User: My target is a bacterial CGGC domain-containing protein, and my binder is a nanobody.

Target sequence: MAKIGLMRCEKNEVRCPLTGCLNSLKNVEQGFDRYEDAELVGVFTCRCPGEDAVDLAKILKSKGAEVIHWCTCAFARREDGKWVLGGGFCDHLDAILERVSREVQIPCVKGTAHLPQGYRPEVFE

Starting nanobody: QLQLVESGGGLVQAGGSMRLSCAASRNITKLVIGWHRQAPGKQRELVAKIGSEKSYYADSVKGRFTISRDNTKNTVYLQMNSLKVEDTAVYYCAAFNWKSFDEYWGQGTQVTVSS

The predicted pose of the binder on its target:
């Protein structure tokens, strides 16, 4: 049972209820396809430019998260009915993930639902 | 370090059956093993996976496909029944170590379902 923390982007907060991310987690699909089973620990919103991301990840870890997944829409976009890398909501995502994984000592996985073709989720440890 | 070799693919008529095999070069008992498929122009998708206690099936294959493992042969199988044209794809075997985040992929085997 993988215990998952989920980090979503504030720029999509108003219109996105995370249905794709949560369904993919529940069904262990897409960015979660490496797990036999998975349980959601909690969800936080990363506020630009991500100054609080380390503190939020520490809270998730304290609540039992073993890995934090970052929503696909932060680094990918829908184009002509397909998801493609680039043009996501967060210009600083990799730097944030590098800092969080280093400072919190928790793996950070780049991806949830709607993975772009050929993309396997990048892991920051 | 871990090699995965798929076999058993080929051409089959709709409604038919086919069994895919994934032979591993090392013990896989503690790994999550899955079958993924990629149709032309489509994204690779998880079809089925098997861990130590649970199996998972995508909705599109539930009731038609069965994943199983033989630990004495380090082999995982995908039994595919009631095949549909939509099942046409390259099928990849994958092994995951969740704790170390290692991923291992086979080269794939083509499954073609003709009407």
């Amino acid at each position: 049972m993988a215990k998952i923390g989920l980090m979503r982007c504030e720029k999509n907060e108003v219109r996105c209820p995370l249905t794709g991310c949560l369904n993919s987690l529940k069904n262990v699909e897409q960015g979660f396809d490496r797990y036999e089973d998975a349980e959601l620990v909690g969800v936080f919103t990363c506020r630009c430019p991500g100054e609080d991301a380390v503190d939020l990840a520490k809270i998730l870890k304290s609540k039992g998260a073993e890995v934090i997944h970052w929503c696909t829409c932060a680094f990918a976009r829908r184009e002509d009915g397909k998801w493609v890398l680039g043009g996501g909501f967060c210009d600083h995502l990799d730097a944030i993930l590098e800092r969080v994984s280093r400072e919190v000592q928790i793996p950070c996985v780049k991806g949830t639902a709607h993975l772009p073709q050929g993309y396997r989720p990048e892991v920051f440890e | 370090q871990l090699q995965l070799v798929e076999s058993g693919g080929g051409l089959v008529q709709a409604g038919g059956s086919m069994r895919l095999s994934c032979a591993a070069s090392r013990n896989i008992t503690k790994l999550v093993i899955g079958w993924h498929r990629q149709a032309p122009g489509k994204q690779r998708e998880l079809v089925a996976k098997i861990g130590s206690e649970k199996s998972y099936y995508a909705d599109s294959v539930k009731g038609r496909f069965t994943i199983s493992r033989d630990n004495t042969k380090n082999t995982v199988y995908l039994q595919m029944n009631s095949l549909k044209v939509e099942d046409t794809a390259v099928y990849y075997c994958a092994a995951f170590n969740w704790k170390s985040f290692d991923e291992y992929w086979g080269q794939g085997t083509q499954v073609t379902v003709s009407s």

Where is the site?

Model: It consists mostly of loops, around target residues 27–37, 66–67 and 107–125. Numbering is sequential along each chain, with no antibody scheme. All structures and binding effects discussed here are computed, not measured.

User: The reference is the best design so far, initially the starting nanobody. Its S52, in CDR2, hydrogen-bonds to target E36 through backbone and side chain. Does S52K send binding up, down or leave it flat?

Model: Flat, by prediction, so the reference stays. K52 keeps only the backbone bond, suggesting that the serine hydroxyl is dispensable.

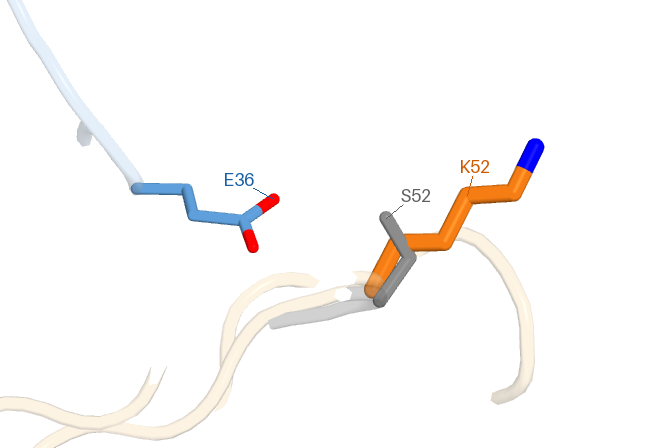
S52K beside target E36, with the old side chain gray, the new one orange and target residues blue. The close-ups each come from a single predicted structure, whose polar contacts are dashed; a bond that most other predictions lack is treated as absent in the text.

User: W98 in CDR3 rests against target A2, R34, Y35 and E66. Tighter or looser after W98V?

Model: Neither, really, in the prediction. V98 retains only target A2, and some contacts elsewhere disappear, but the binder's F96 and F101 now reach target Y35, which may compensate.

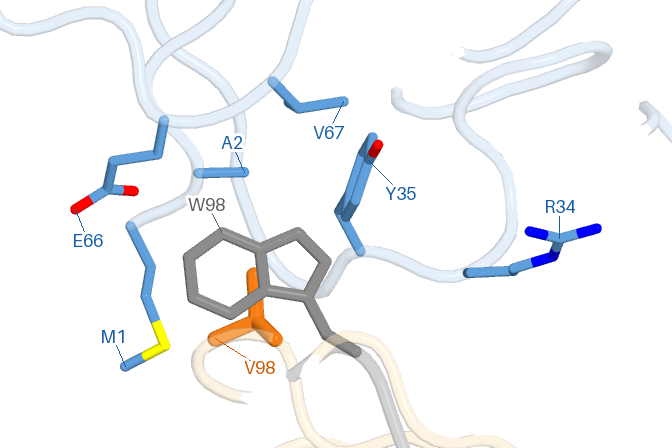
W98V with target A2, R34, Y35 and E66.

User: K49 in CDR2 hydrogen-bonds to the backbone of target V28, D33 and Y35, and leans on that valine. Would K49Y leave binding unaffected?

Model: No, predicted binding drops sharply, and no reliable pose emerges. Lysine's ammonium group probably suits a cluster of backbone carbonyls that a bulky tyrosine cannot satisfy.

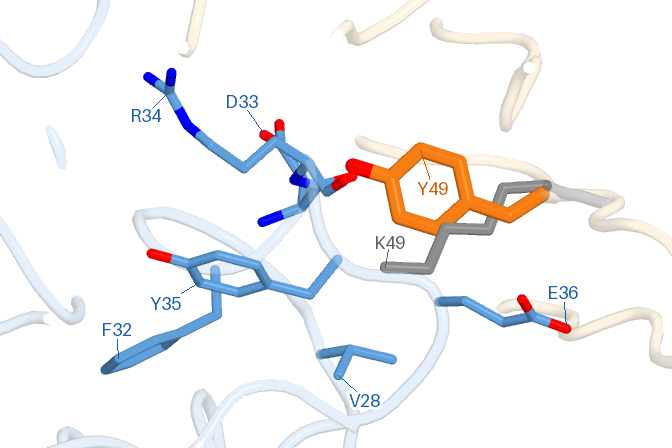
K49Y laid onto the reference pose, with target V28, D33 and Y35.

User: G51 in CDR2 only grazes target E36. How would you rate G51N?

Model: Very harmful to binding, the prediction says. The variant cannot be placed with confidence. Glycine's faint contact does not explain this, though the position may lack room for a side chain.

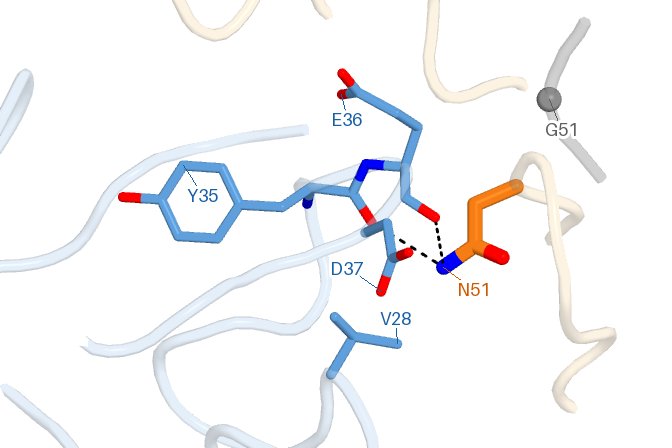
G51N with target V28, Y35, E36 and D37.

User: E103 in CDR3 forms salt bridges with target R34 and R120. True or false: E103D would cost some binding.

Model: False; predicted binding is retained, with no gain to carry forward. D103 pairs with the same arginines, so charge seems to matter more than length.

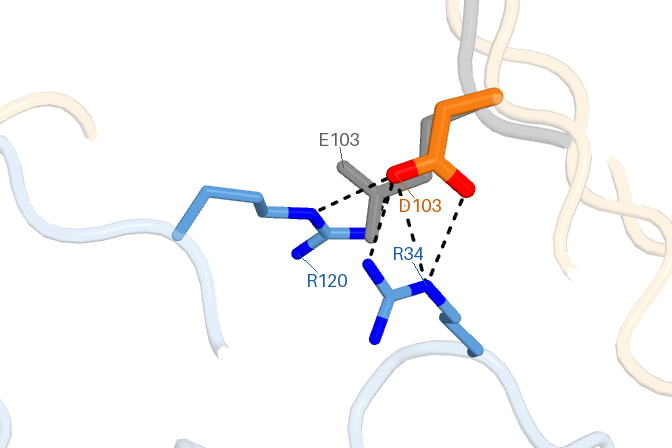
E103D with target R34 and R120.

User: F101 in CDR3 lies against target R34, V67, P107, V109 and V123. True or false: F101E would outperform the reference.

Model: False, they are predicted to tie. The pose shifts, and E101 forms a salt bridge with target R34 while approaching the like-charged target E125. The binder's K49 also pairs with target D33. New polar contacts may offset the lost hydrophobic ones.

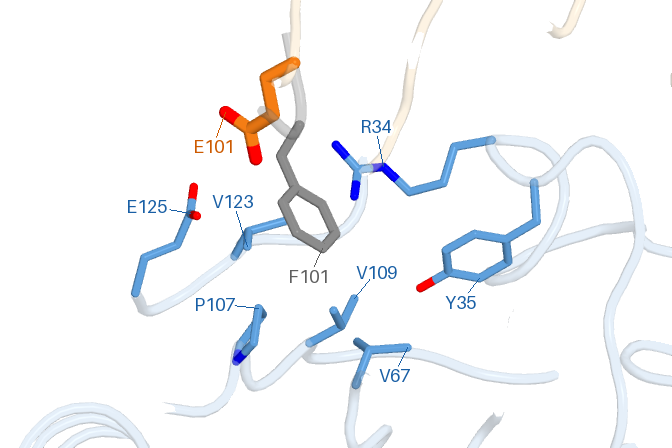
F101E with target R34, V67, P107, V109, V123 and E125.

User: K54 in CDR2 touches target E36 and D37, with a backbone hydrogen bond to the former and a salt bridge to the latter. K49 holds the target's backbone. Up, down or flat for K49N/K54R?

Model: Far down, as computed, with no dependable pose. Asparagine may be too short to replace K49, but this variant cannot separate the mutations.

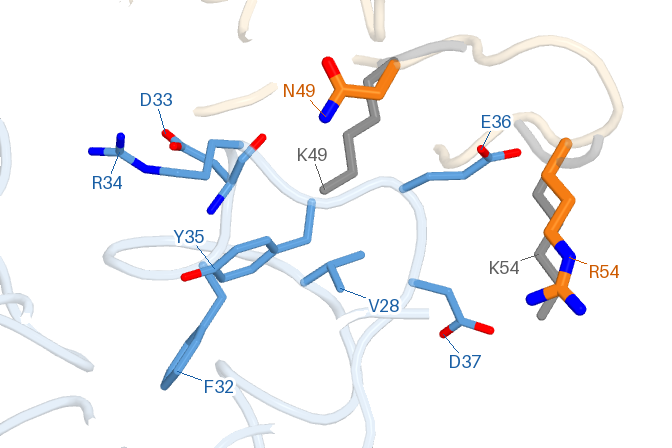
K49N/K54R laid onto the reference pose, with target V28, D33, Y35, E36 and D37.

User: Back to W98, which contacts target A2, R34, Y35 and E66. Tighter or looser after W98F?

Model: Tighter, by prediction, and this variant becomes the reference. F98 trades target R34 for V67, while the binder's F96 and F101 both gain target Y35. The smaller ring may let these aromatic residues settle together against the target.

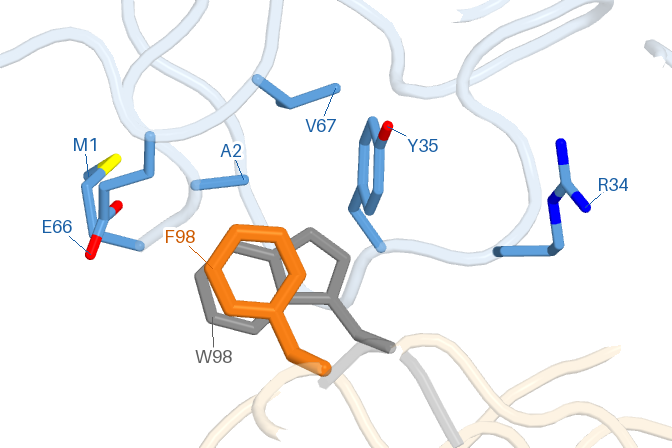
W98F with target A2, R34, Y35, E66 and V67.

User: Would K54R alone, replacing the lysine that lies along target E36 and D37, leave binding unaffected?

Model: No, modelled binding drops, so lysine stays. R54 keeps the backbone bond and salt bridge but no longer nestles against either residue. Its broader tip probably fits less well.

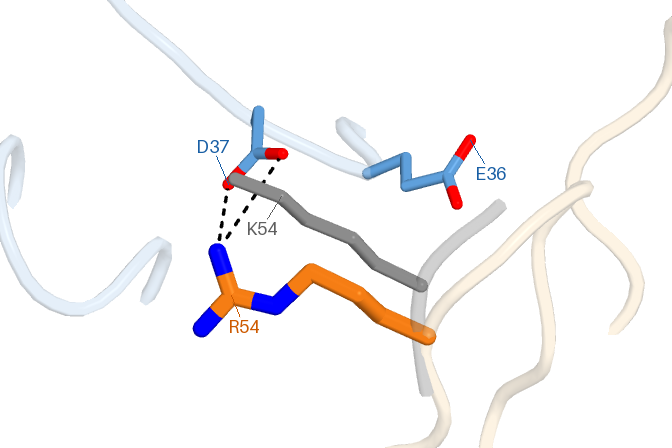
K54R with target E36 and D37.

User: Rate K49Y/K54H, which replaces both the lysine bonded to the target's backbone and the one paired with target D37.

Model: Very harmful to predicted binding, with no trustworthy pose. K49Y has a similar effect alone, so it may suffice here, and the effect of K54H is unknown.

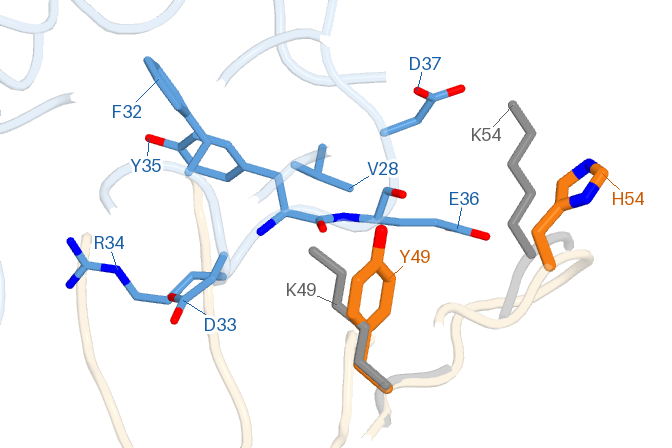
K49Y/K54H laid onto the reference pose, with target V28, D33, Y35, E36 and D37.

User: F96 in CDR3 sits against target R34 and Y35. True or false: F96E would cost some binding.

Model: True, the predicted loss is large, and the pose becomes uncertain. Although glutamate could in principle pair with arginine, this spot seems to need the ring's broad nonpolar surface.

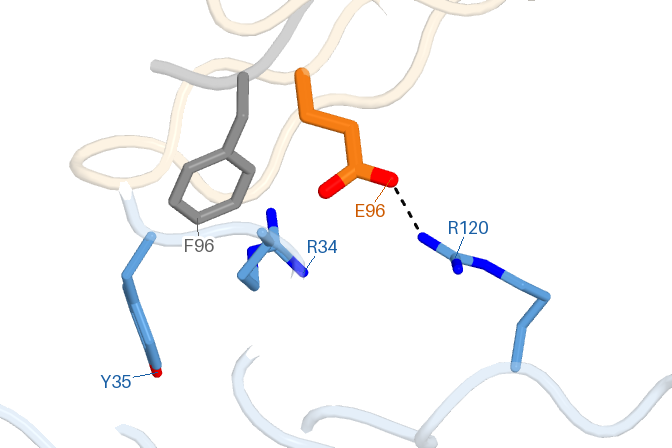
F96E with target R34, Y35 and R120.

User: Y56 in CDR2 touches and hydrogen-bonds to target E29. True or false: Y56H would outperform the reference.

Model: True, it is predicted to bind better, and Y56H joins W98F in the reference. H56 instead contacts target V28 and bonds to the backbone of target E36, while the binder's framework W105 regains contact with target R120. The smaller polar ring may help fasten the loop that CDR2 already holds.

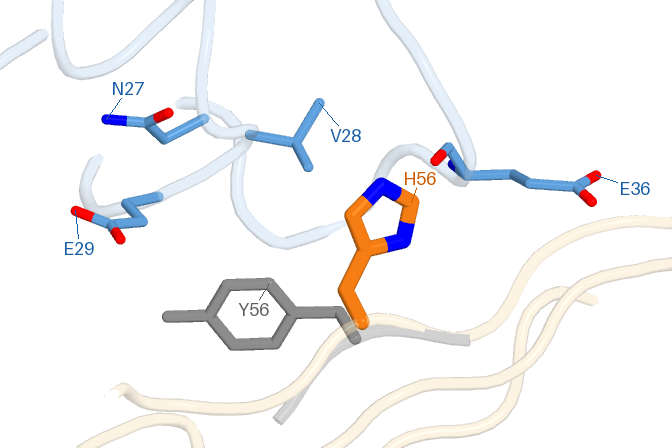
Y56H with target V28, E29 and E36.

User: H56 has those contacts, and F98 meets target A2, Y35, E66 and V67. Up, down or flat for H56N/F98V?

Model: Down, in the prediction, so neither is kept. N56 merely brushes target V28 and E36, and V98 retains only target Y35. Both smaller side chains appear to fall short, though their shares of the loss are unresolved.

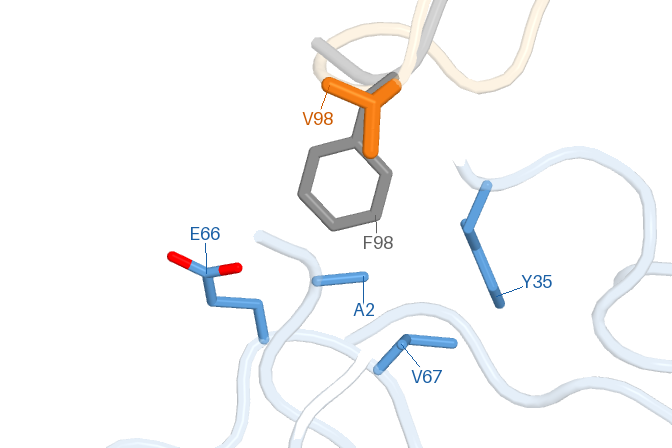
F98V with target A2, Y35, E66 and V67.

User: G51 skims target E36, and the backbone of S52 bonds to it. Tighter or looser after G51A/S52P?

Model: Much looser, as modelled, with no credible placement. Proline removes a backbone NH and restricts the loop, while alanine adds bulk where asparagine also fares badly. Either could be responsible.

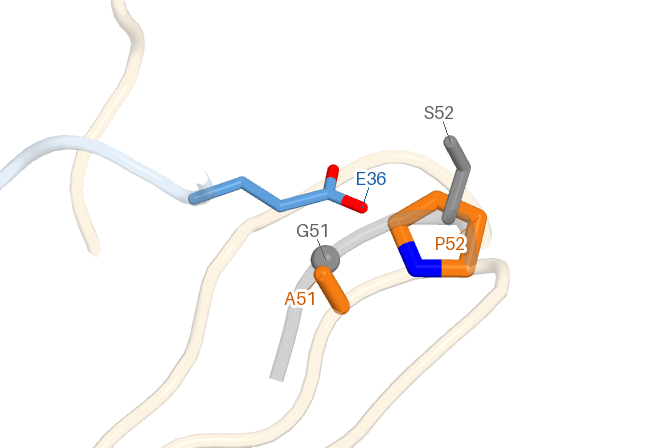
G51A/S52P with target E36.

User: In the current reference, S52 still makes that backbone bond to target E36. Would S52K leave binding unaffected here?

Model: Yes, predicted binding is essentially unaffected, and serine stays. K52 preserves the bond, again suggesting that the backbone does the work.

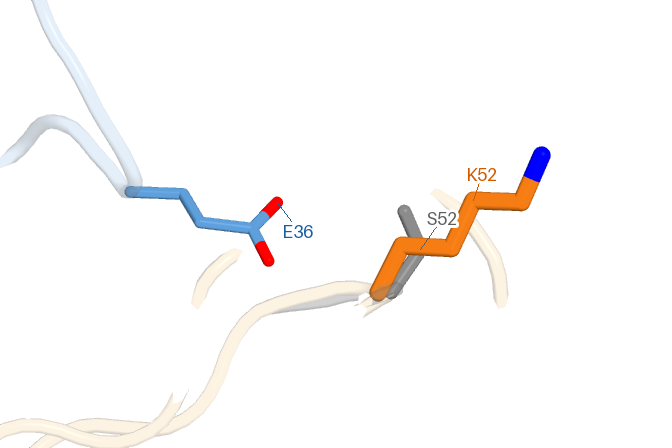
S52K with target E36.

User: H56 contacts target V28 and E36, and F101 covers target Y35, V67, P107, V109 and V123. Rate H56R/F101M.

Model: Beneficial to predicted binding, making this the new reference. R56 keeps histidine's contacts and adds a salt bridge to target D37, although the binder's K54 loses its packing there. M101 touches only target P107 and V123. The added charge pair is a plausible cause, but neither mutation is tested alone.

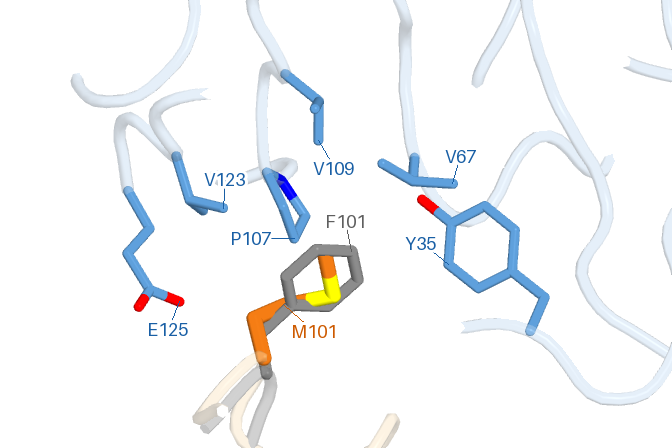
F101M with target Y35, V67, P107, V109 and V123.

User: Which design comes out best overall?

Model: The Y56R/W98F/F101M variant, which is predicted to bind far better than the start and has a confidently modelled interface.

Final sequence: QLQLVESGGGLVQAGGSMRLSCAASRNITKLVIGWHRQAPGKQRELVAKIGSEKSRYADSVKGRFTISRDNTKNTVYLQMNSLKVEDTAVYYCAAFNFKSMDEYWGQGTQVTVSS

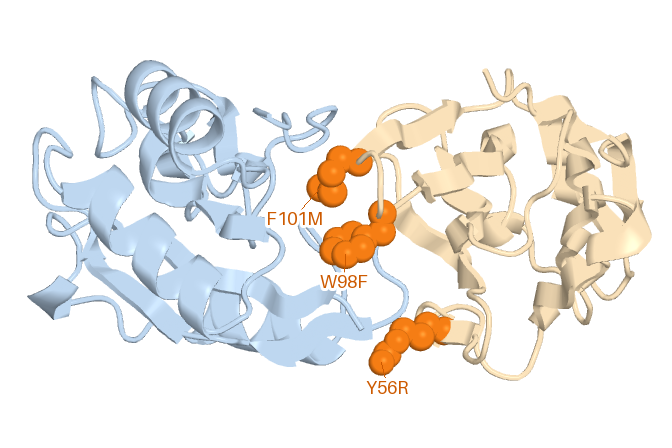
The final complex, with the target pale blue, the binder pale orange and the Y56R/W98F/F101M side chains as orange spheres.

User: What does this target want from a binder?

Model: The predictions favor a polar grip from CDR2 on target residues 28–37. The binder's K49 bonds to the target's backbone, its own backbone at 52–54 holds target E36, and K54 pairs with target D37. At binder position 56, histidine does better than tyrosine, and arginine does better still when accompanied by M101.

In CDR3, they favor phenylalanines at 96 and 98 around target Y35, and accept either acidic residue at 103 for target R34 and R120. Binder positions 52 and 101 tolerate the quite different lysine and glutamate, respectively. The binder's V32, Q43 and W105 also make contact but remain untested.

They argue against replacing the binder's K49 or G51, or putting glutamate at 96 or arginine at 54. Proline at 52 and the H56N/F98V pair are also best avoided, though that evidence comes only from combined mutations.